# Designing a minibinder for a HIT domain-containing protein

Target, a HIT domain-containing protein: MEEHEEHGGHDEHGHGEHGGPKPCVFCAITSKKIHSKIVHEDDYTVAFLDINPRSTGMTIVAPKKHYATFNEDTIASERTFSFAQTVGMMIRRALNPKAIDFAIIPSQEVPHFHIRIYPVSEGETPLMEGQPKHVGEEELEELAGRIRAERPVEEIKEHEHKQAEQPNVSEEDMDFIKRELGIA

Starting binder: QRVELYISLTRDGRLRFEIFFDDDDDDDDDIKAYLEAYAENNDEEEIRKLFQSFFKKFAKLASR

Modelled complex:
Amino acid sequence: MEEHEEHGGHDEHGHGEHGGPKPCVFCAITSKKIHSKIVHEDDYTVAFLDINPRSTGMTIVAPKKHYATFNEDTIASERTFSFAQTVGMMIRRALNPKAIDFAIIPSQEVPHFHIRIYPVSEGETPLMEGQPKHVGEEELEELAGRIRAERPVEEIKEHEHKQAEQPNVSEEDMDFIKRELGIA
Amino acid sequence: QRVELYISLTRDGRLRFEIFFDDDDDDDDDIKAYLEAYAENNDEEEIRKLFQSFFKKFAKLASR
């Protein structure tokens, strides 16, 4: 997951401008306005791979609704937590790590509630000593495929795909995100 | 107030649960809650229940 400096920006979004307050990058990810390696998703929550992981398979789980701290919406937070547990089991089955660590650590860079999941290899302590590293697109896609293959079967019951096409990101915020991240 | 939650689930089913509080500056109310539990036979339903229990404890402690 990368982060970008923010700047207030409103207005005049003809095409591609800079500046202005940063809208939430997690909102853009959960609304599919920017690409991410989503490994699991339901009507309320998205799980996607961190692109600068501290350990292989590090995953971010975030509600589609934007709020900064767990107590601003405890129902959504509890639902997100349950979803993260499910994703952690998927990662455990896919990668067979020594341990799976979960963390809720408020972030000033991305003030959108989320849970970080860290697969832990032998001898590593990603939360304490992990070093972020960039992972290429092909490696992320392969990893996402392995994790997706471990989705619980009952959650594949579908035909209710018509799910949230509605993200939390306003048109105004999306314009800011496109400018900040250079996305068309 | 800043509140952090950490959970670790090992391969053999052991769970550890830690909460850190940080108050303003009078400080040292960094109250640390620490729990351990074990899900027999890596039973995933038991793990799920333990996670829910941990989160409810977290929510209660962090809501103050």

Every structure and binding outcome described here is computed, not measured in an experiment.

## Candidate 1: S8R, D29L, R48F, F51Q

Problem: On the binder's first strand, S8 hydrogen-bonds to target D101. In its helix, R48 and F51 touch target Q85, and F51 also meets target F81 and F102. Loop residue D29 makes no lasting contact. What does mutating all four do?

Solution: Predicted affinity is higher, making this the current lead. R8 forms a salt bridge with target D101, F48 reaches target M89, and Q51 hydrogen-bonds to target Q85. Charge pairing and nonpolar packing plausibly help, though no mutation is tested alone.

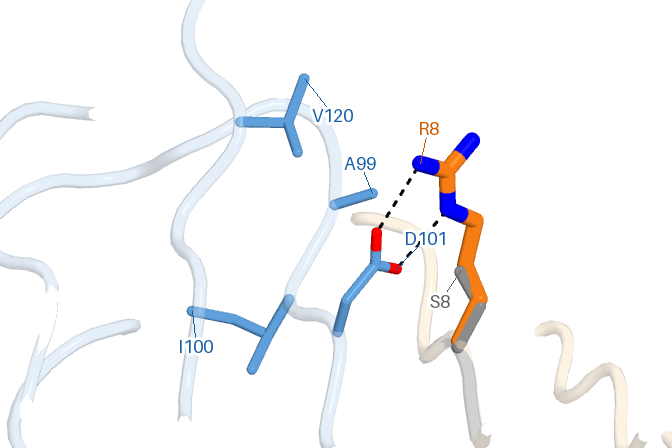
S8R, with the old side chain gray, the new one orange, and target residues including A99 and D101 blue. Only one of the repeated predictions is pictured each time, with dashes for its possible hydrogen bonds; the text counts only contacts that most of the models share.

## Candidate 2: R2W, E4V, L5F, R11M

Problem: Binder R2, E4 and L5 lie against target P106, I105 and I104, respectively. Loop residue R11 hydrogen-bonds to target N96 and P97. Does a more hydrophobic set suit them?

Solution: The predicted loss is large. M11 gives up those hydrogen bonds and V4 only grazes the target, suggesting that nonpolar bulk is a poor replacement.

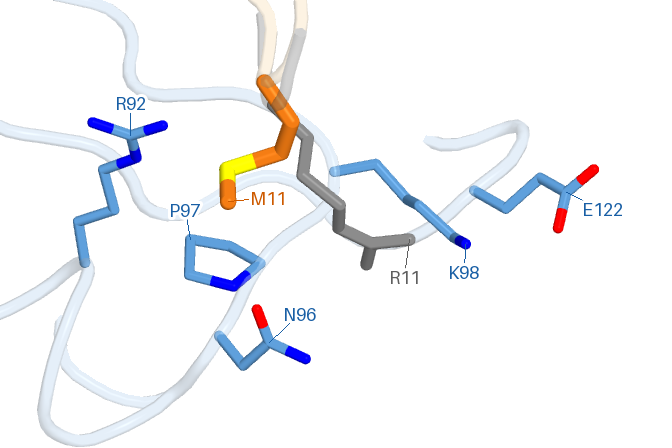
R11M beside target R92, N96, P97 and K98.

## Candidate 3: Y6F, I47L, Q51N, Q52K

Problem: Binder Y6 rests on target A103 and I105. In the helix, I47 skims target M89, while Q51 and Q52 hydrogen-bond to target Q85. How do these mostly conservative mutations fare?

Solution: Predicted affinity is far lower, and the binder cannot be placed reliably. Disturbing both glutamines may matter, but there are no contacts to confirm it.

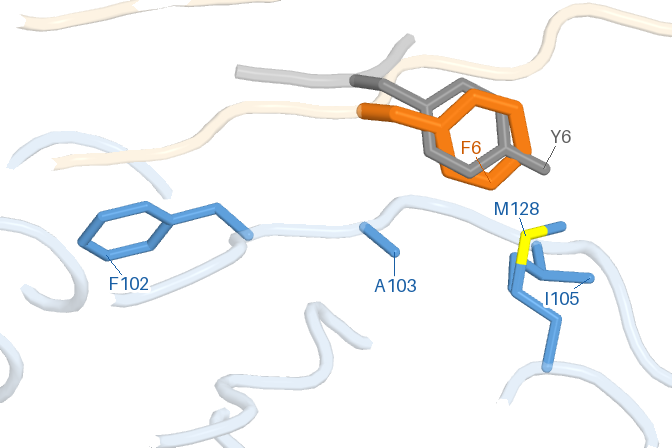
Y6F near target A103 and I105.

## Candidate 4: L5M, N42Q, Q52Y

Problem: The binder's L5 meets target I104, its loop residue N42 hydrogen-bonds to target R92, and its Q52 to target S82 and Q85. What do longer side chains do?

Solution: They bring a large predicted loss, with no dependable binding arrangement. The added length may misalign hydrogen-bonding groups.

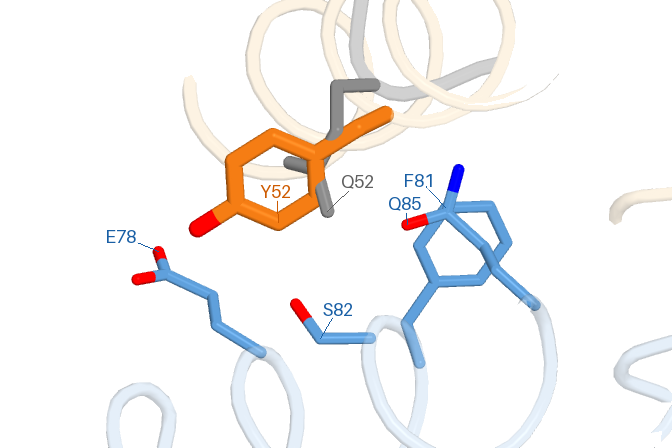
Q52Y overlaid on the current lead's pose, near target F81, S82 and Q85.

## Candidate 5: L5Q, R11G, D12Y, F55R

Problem: Binder L5 and helix residue F55 together cover target F70, F81 and I104. The binder's R11 bonds to target N96, and its D12 brushes target R92. How does the interface respond?

Solution: Predicted affinity falls steeply, leaving placement uncertain. Polar Q5 and R55 probably suit the hydrophobic patch poorly, and glycine may loosen the loop.

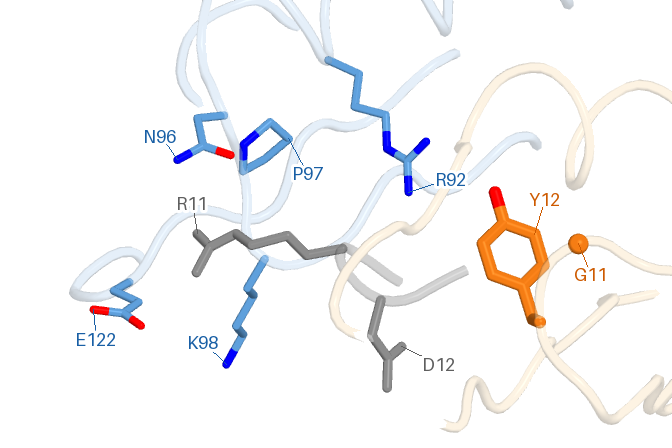
R11G and D12Y overlaid on the current lead's pose, near target R92, N96 and K98.

## Candidate 6: L9P, R11D, I47K

Problem: Binder L9 and R11 pair their backbones with target I100 and K98, while binder I47 sits near target R92. What follows from a proline and altered charges?

Solution: A large predicted loss follows, without a credible complex. Proline lacks the amide hydrogen used in strand pairing, and K47 may repel target R92.

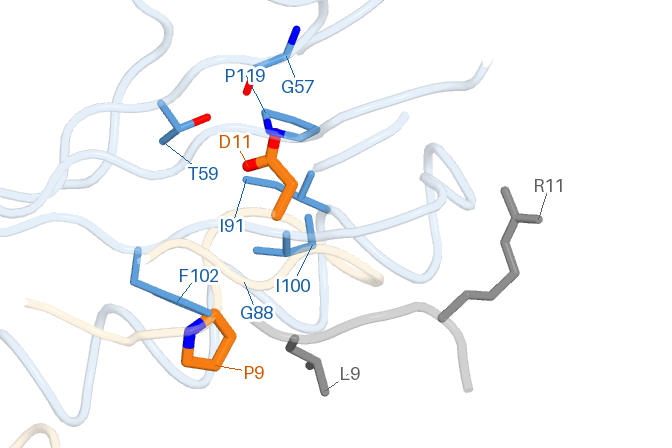
R11D and L9P overlaid on the current lead's pose, near target I100 and F102.

## Candidate 7: R2L, I7F, F55S, A59W

Problem: Binder R2 touches target P106, and strand residue I7 meets target F81 and F102. Binder F55 and A59 both contact target F70. Can the aromatic bulk be redistributed?

Solution: Predicted affinity is much lower, and the binder shifts. W59 reaches target S77 and E78, but F7 loses target F81 and S55 retains only that contact. The relocated rings apparently cannot replace the original packing.

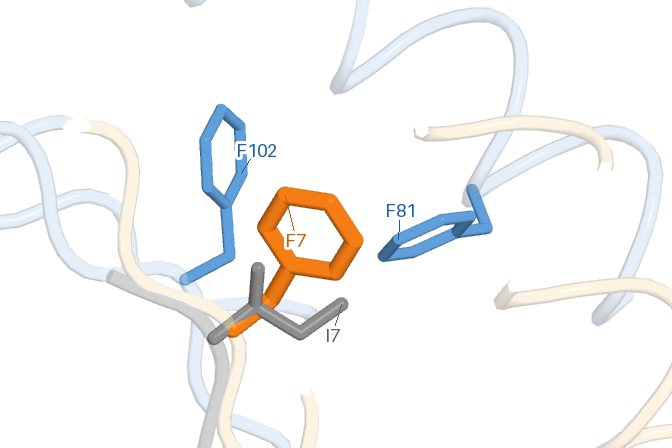
I7F beside target F81 and F102.

## Candidate 8: F20Y, F21A, F58Y

Problem: F20 and F21, on the binder's second strand, have no persistent target contact. Helix residue F58 lies against target F70 and I104. Does changing these rings matter?

Solution: There is a predicted gain, and this becomes the current lead. Y58 keeps the same partners, while Y20 and A21 remain outside the interface, so the contacts do not explain the improvement.

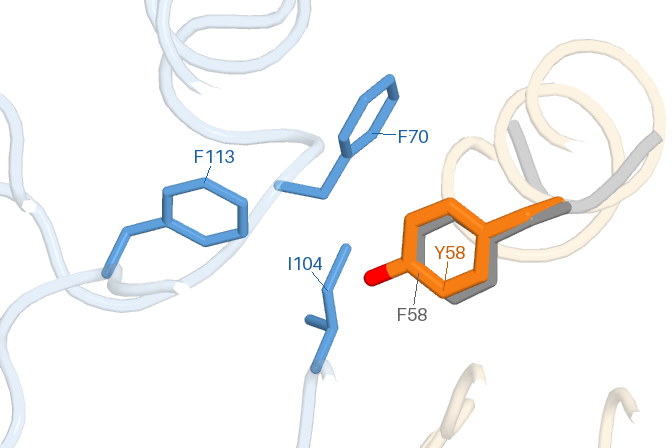
F58Y beside target F70, I104 and F113.

## Candidate 9: Y6F, F48R, Q52S

Problem: Binder Y6 touches target A103 and I105, F48 meets target Q85 and M89, and Q52 bonds to target S82 and Q85. What do these swaps change?

Solution: Predicted affinity holds about level, and the current lead stays. F6 adds target L127, S52 still bonds to target Q85, and R48 trades target M89 for hydrogen bonds to target S82 and T86. These exchanges may cancel out.

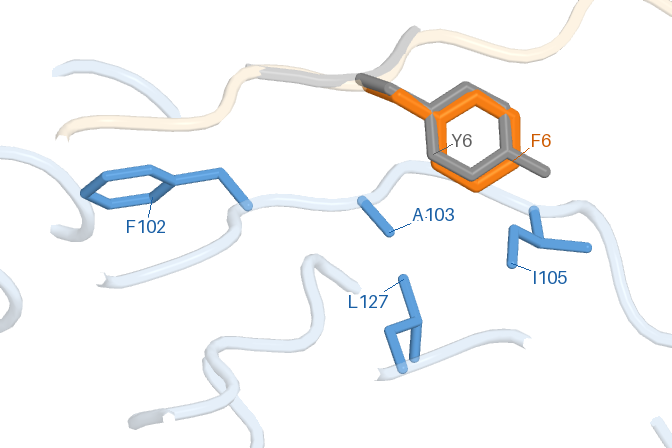
Y6F beside target A103, I105 and L127.

## Candidate 10: E4R, L5Y, L9I, F55H

Problem: Binder E4 and L5 contact target I105 and I104. The binder's L9 nestles against target M89, R92 and I100, and its F55 against target F70, E78 and F81. Do the replacements fit?

Solution: The result is a large predicted loss, with no reliable placement. Isoleucine's different branching and histidine's smaller, polar ring could both disrupt packing.

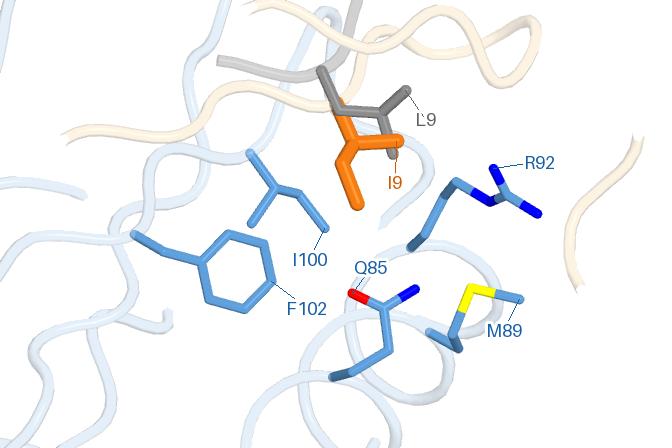
L9I near target M89, R92 and I100.

## Candidate 11: F17Y, F48R, Q52S, R64Q

Problem: Binder F48 and Q52 engage target Q85, whereas second-strand F17 and terminal R64 make no regular contact. What does this combination do?

Solution: Predicted affinity drops sharply. R48 and S52 leave the interface, and binder L35 and F54 meet target L181, suggesting a different binding mode. Candidate 9 tolerates F48R and Q52S, so F17Y or R64Q may be involved, perhaps through the binder's fold.

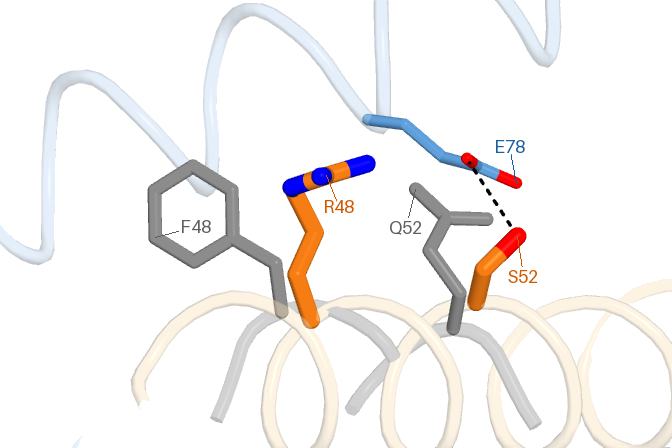
F48R and Q52S near target E78, with the old binder overlaid on the new pose.

## Candidate 12: E4A, I47K, S63A

Problem: Binder E4 rests on target I105. In the helix, I47 grazes target M89 and R92, and S63 brushes target F70. How sensitive are these peripheral positions?

Solution: The predicted loss is large, and no trustworthy complex emerges. As in candidate 6, lysine near target R92 may be unfavorable.

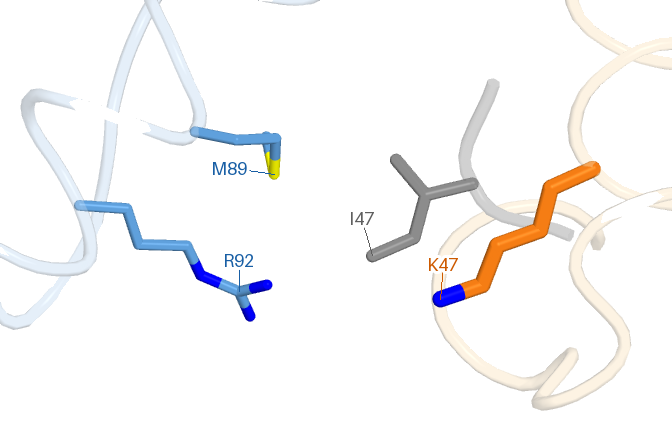
I47K overlaid on the current lead's pose, near target M89 and R92.

## Candidate 13: L9Y, R11M, I47M, F55M

Problem: Binder L9 and I47 adjoin target M89, R11 bonds to target N96 and P97, and F55 covers target F70 and F81. Can tyrosine and methionines stand in?

Solution: Predicted affinity is far lower. M47 settles against target M89 and M55 reaches target I104, but Y9 loses target M89 and M11 loses those loop hydrogen bonds. The losses likely outweigh the added packing.

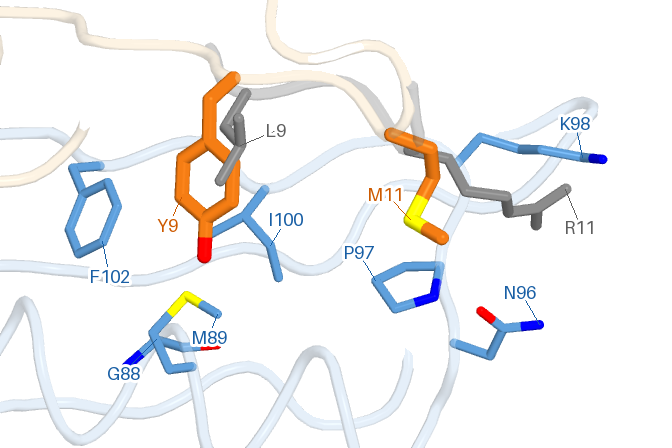
R11M and L9Y near target M89, N96, P97 and I100.

## Candidate 14: L5G, Y6F, Y58F

Problem: Binder L5 and Y58 both touch target I104, and Y6 lies on target A103 and I105. What does trimming them do?

Solution: It causes a large predicted loss. G5 keeps only its backbone bond to target I104, and F6 moves to target D101 and L127. Glycine is the likeliest cause, since earlier designs accommodate F6 and F58.

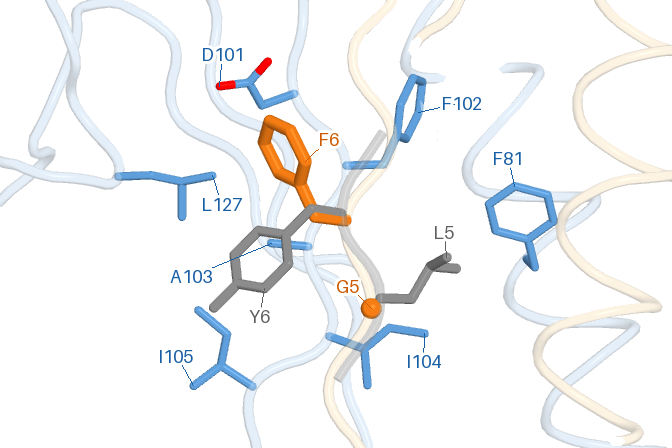
Y6F and L5G near target D101, I104 and L127.

## Candidate 15: Y6R, R8H, F48L, F55W

Problem: Binder Y6 touches target A103 and I105, and R8 pairs with target D101. Binder F48 meets target M89, and F55 spans target F70, E78 and F81. How does this set compare?

Solution: Predicted affinity is essentially unchanged, so the current lead remains. W55 adds target S77 and I104, and L48 retains target M89. This may offset R6 shifting to target L127 and H8 replacing the salt bridge with a hydrogen bond.

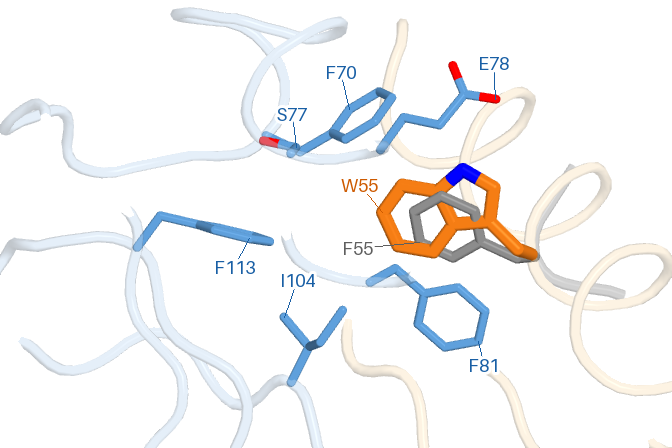
F55W among target F70, S77, F81 and I104.

## Candidate 16: I7V, L9W, E44W

Problem: Binder I7 contacts target F81 and F102, L9 meets target M89 and R92, and helix residue E44 forms a salt bridge with target R93. Do valine and tryptophans suit these sites?

Solution: Predicted affinity is much lower. W9 reaches target Q85 and F102, but V7 loses target F81, the salt bridge disappears, and the binder's backbone releases target R92. Tryptophan may crowd the strand's end.

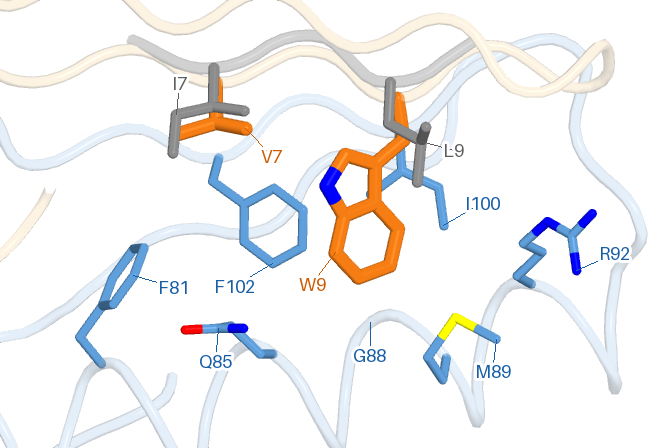
L9W and I7V near target F81, M89, R92 and F102.

## Candidate 17: L5S, L9N, Y58F

Problem: Binder L5 and Y58 rest against target I104, and L9 against target M89, R92 and I100. What happens with a more polar strand?

Solution: A large predicted loss results. Backbone pairing survives and N9 hydrogen-bonds to target R92, but both leucines' packing is gone. Strand pairing alone appears insufficient.

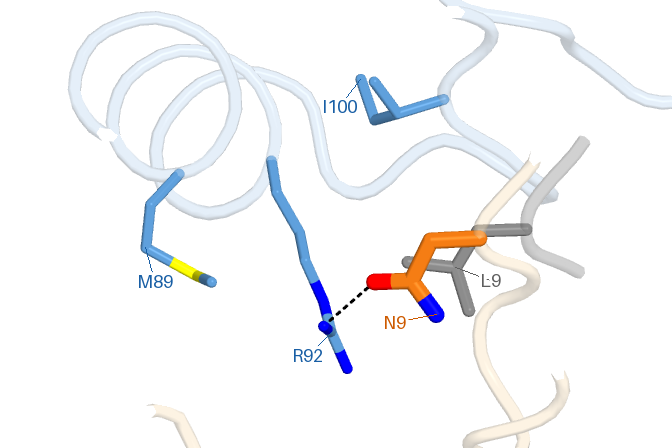
L9N beside target M89, R92 and I100.

## Candidate 18: L9Q, R11T, Q52F

Problem: Binder L9 contacts target M89 and I100, R11 bonds to target N96 and P97, and Q52 to target S82 and Q85. How does rearranging their polarity fare?

Solution: Predicted affinity falls far, and the binder's position is unresolved. Lost hydrophobic packing and side-chain hydrogen bonds are plausible causes.

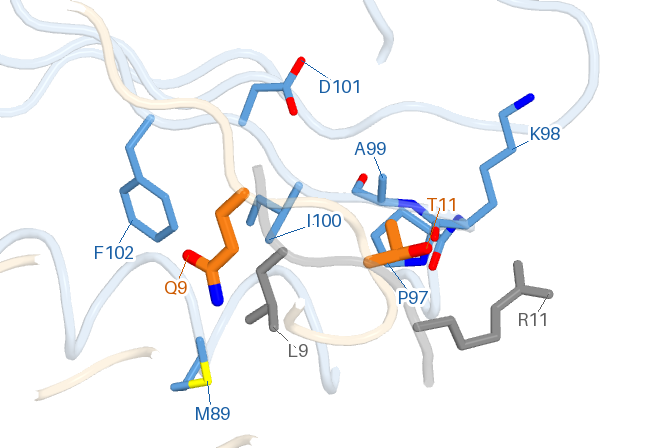
R11T and L9Q overlaid on the current lead's pose, near target M89, K98 and I100.

## The final design: S8R, F20Y, F21A, D29L, R48F, F51Q, F58Y

Candidate 8, which carries candidate 1's mutations forward, is best overall, with a large predicted gain over the start.

Final binder: QRVELYIRLTRDGRLRFEIYADDDDDDDLDIKAYLEAYAENNDEEEIFKLQQSFFKKYAKLASR

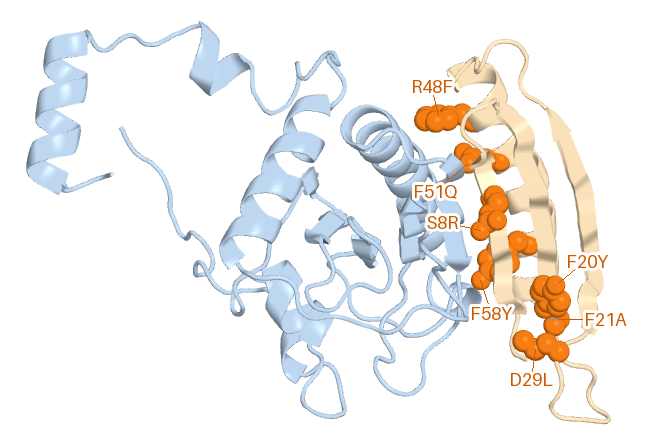
The final complex, with the target pale blue, the binder pale orange and mutated side chains as orange spheres.

## What this target wants from a binder

The predictions favor a binder strand paired with target I100, F102 and I104, bearing aliphatic L5, I7 and L9 and followed by hydrogen-bonding R11. Binder R8 and E44 complement the charges of target D101 and R93.

On the binder's helix, they favor large aromatic residues at 55 and 58 over target F70, F81 and I104, and glutamines at 51 and 52 beside target Q85. Binder positions 6, 8 and 48 appear more adaptable.

The predictions disfavor glycine, proline, polar or aromatic replacements for the strand leucines, as well as removing R11, placing lysine at 47, or making 55 small or polar. Because mutations always come in groups, each preference remains an inference.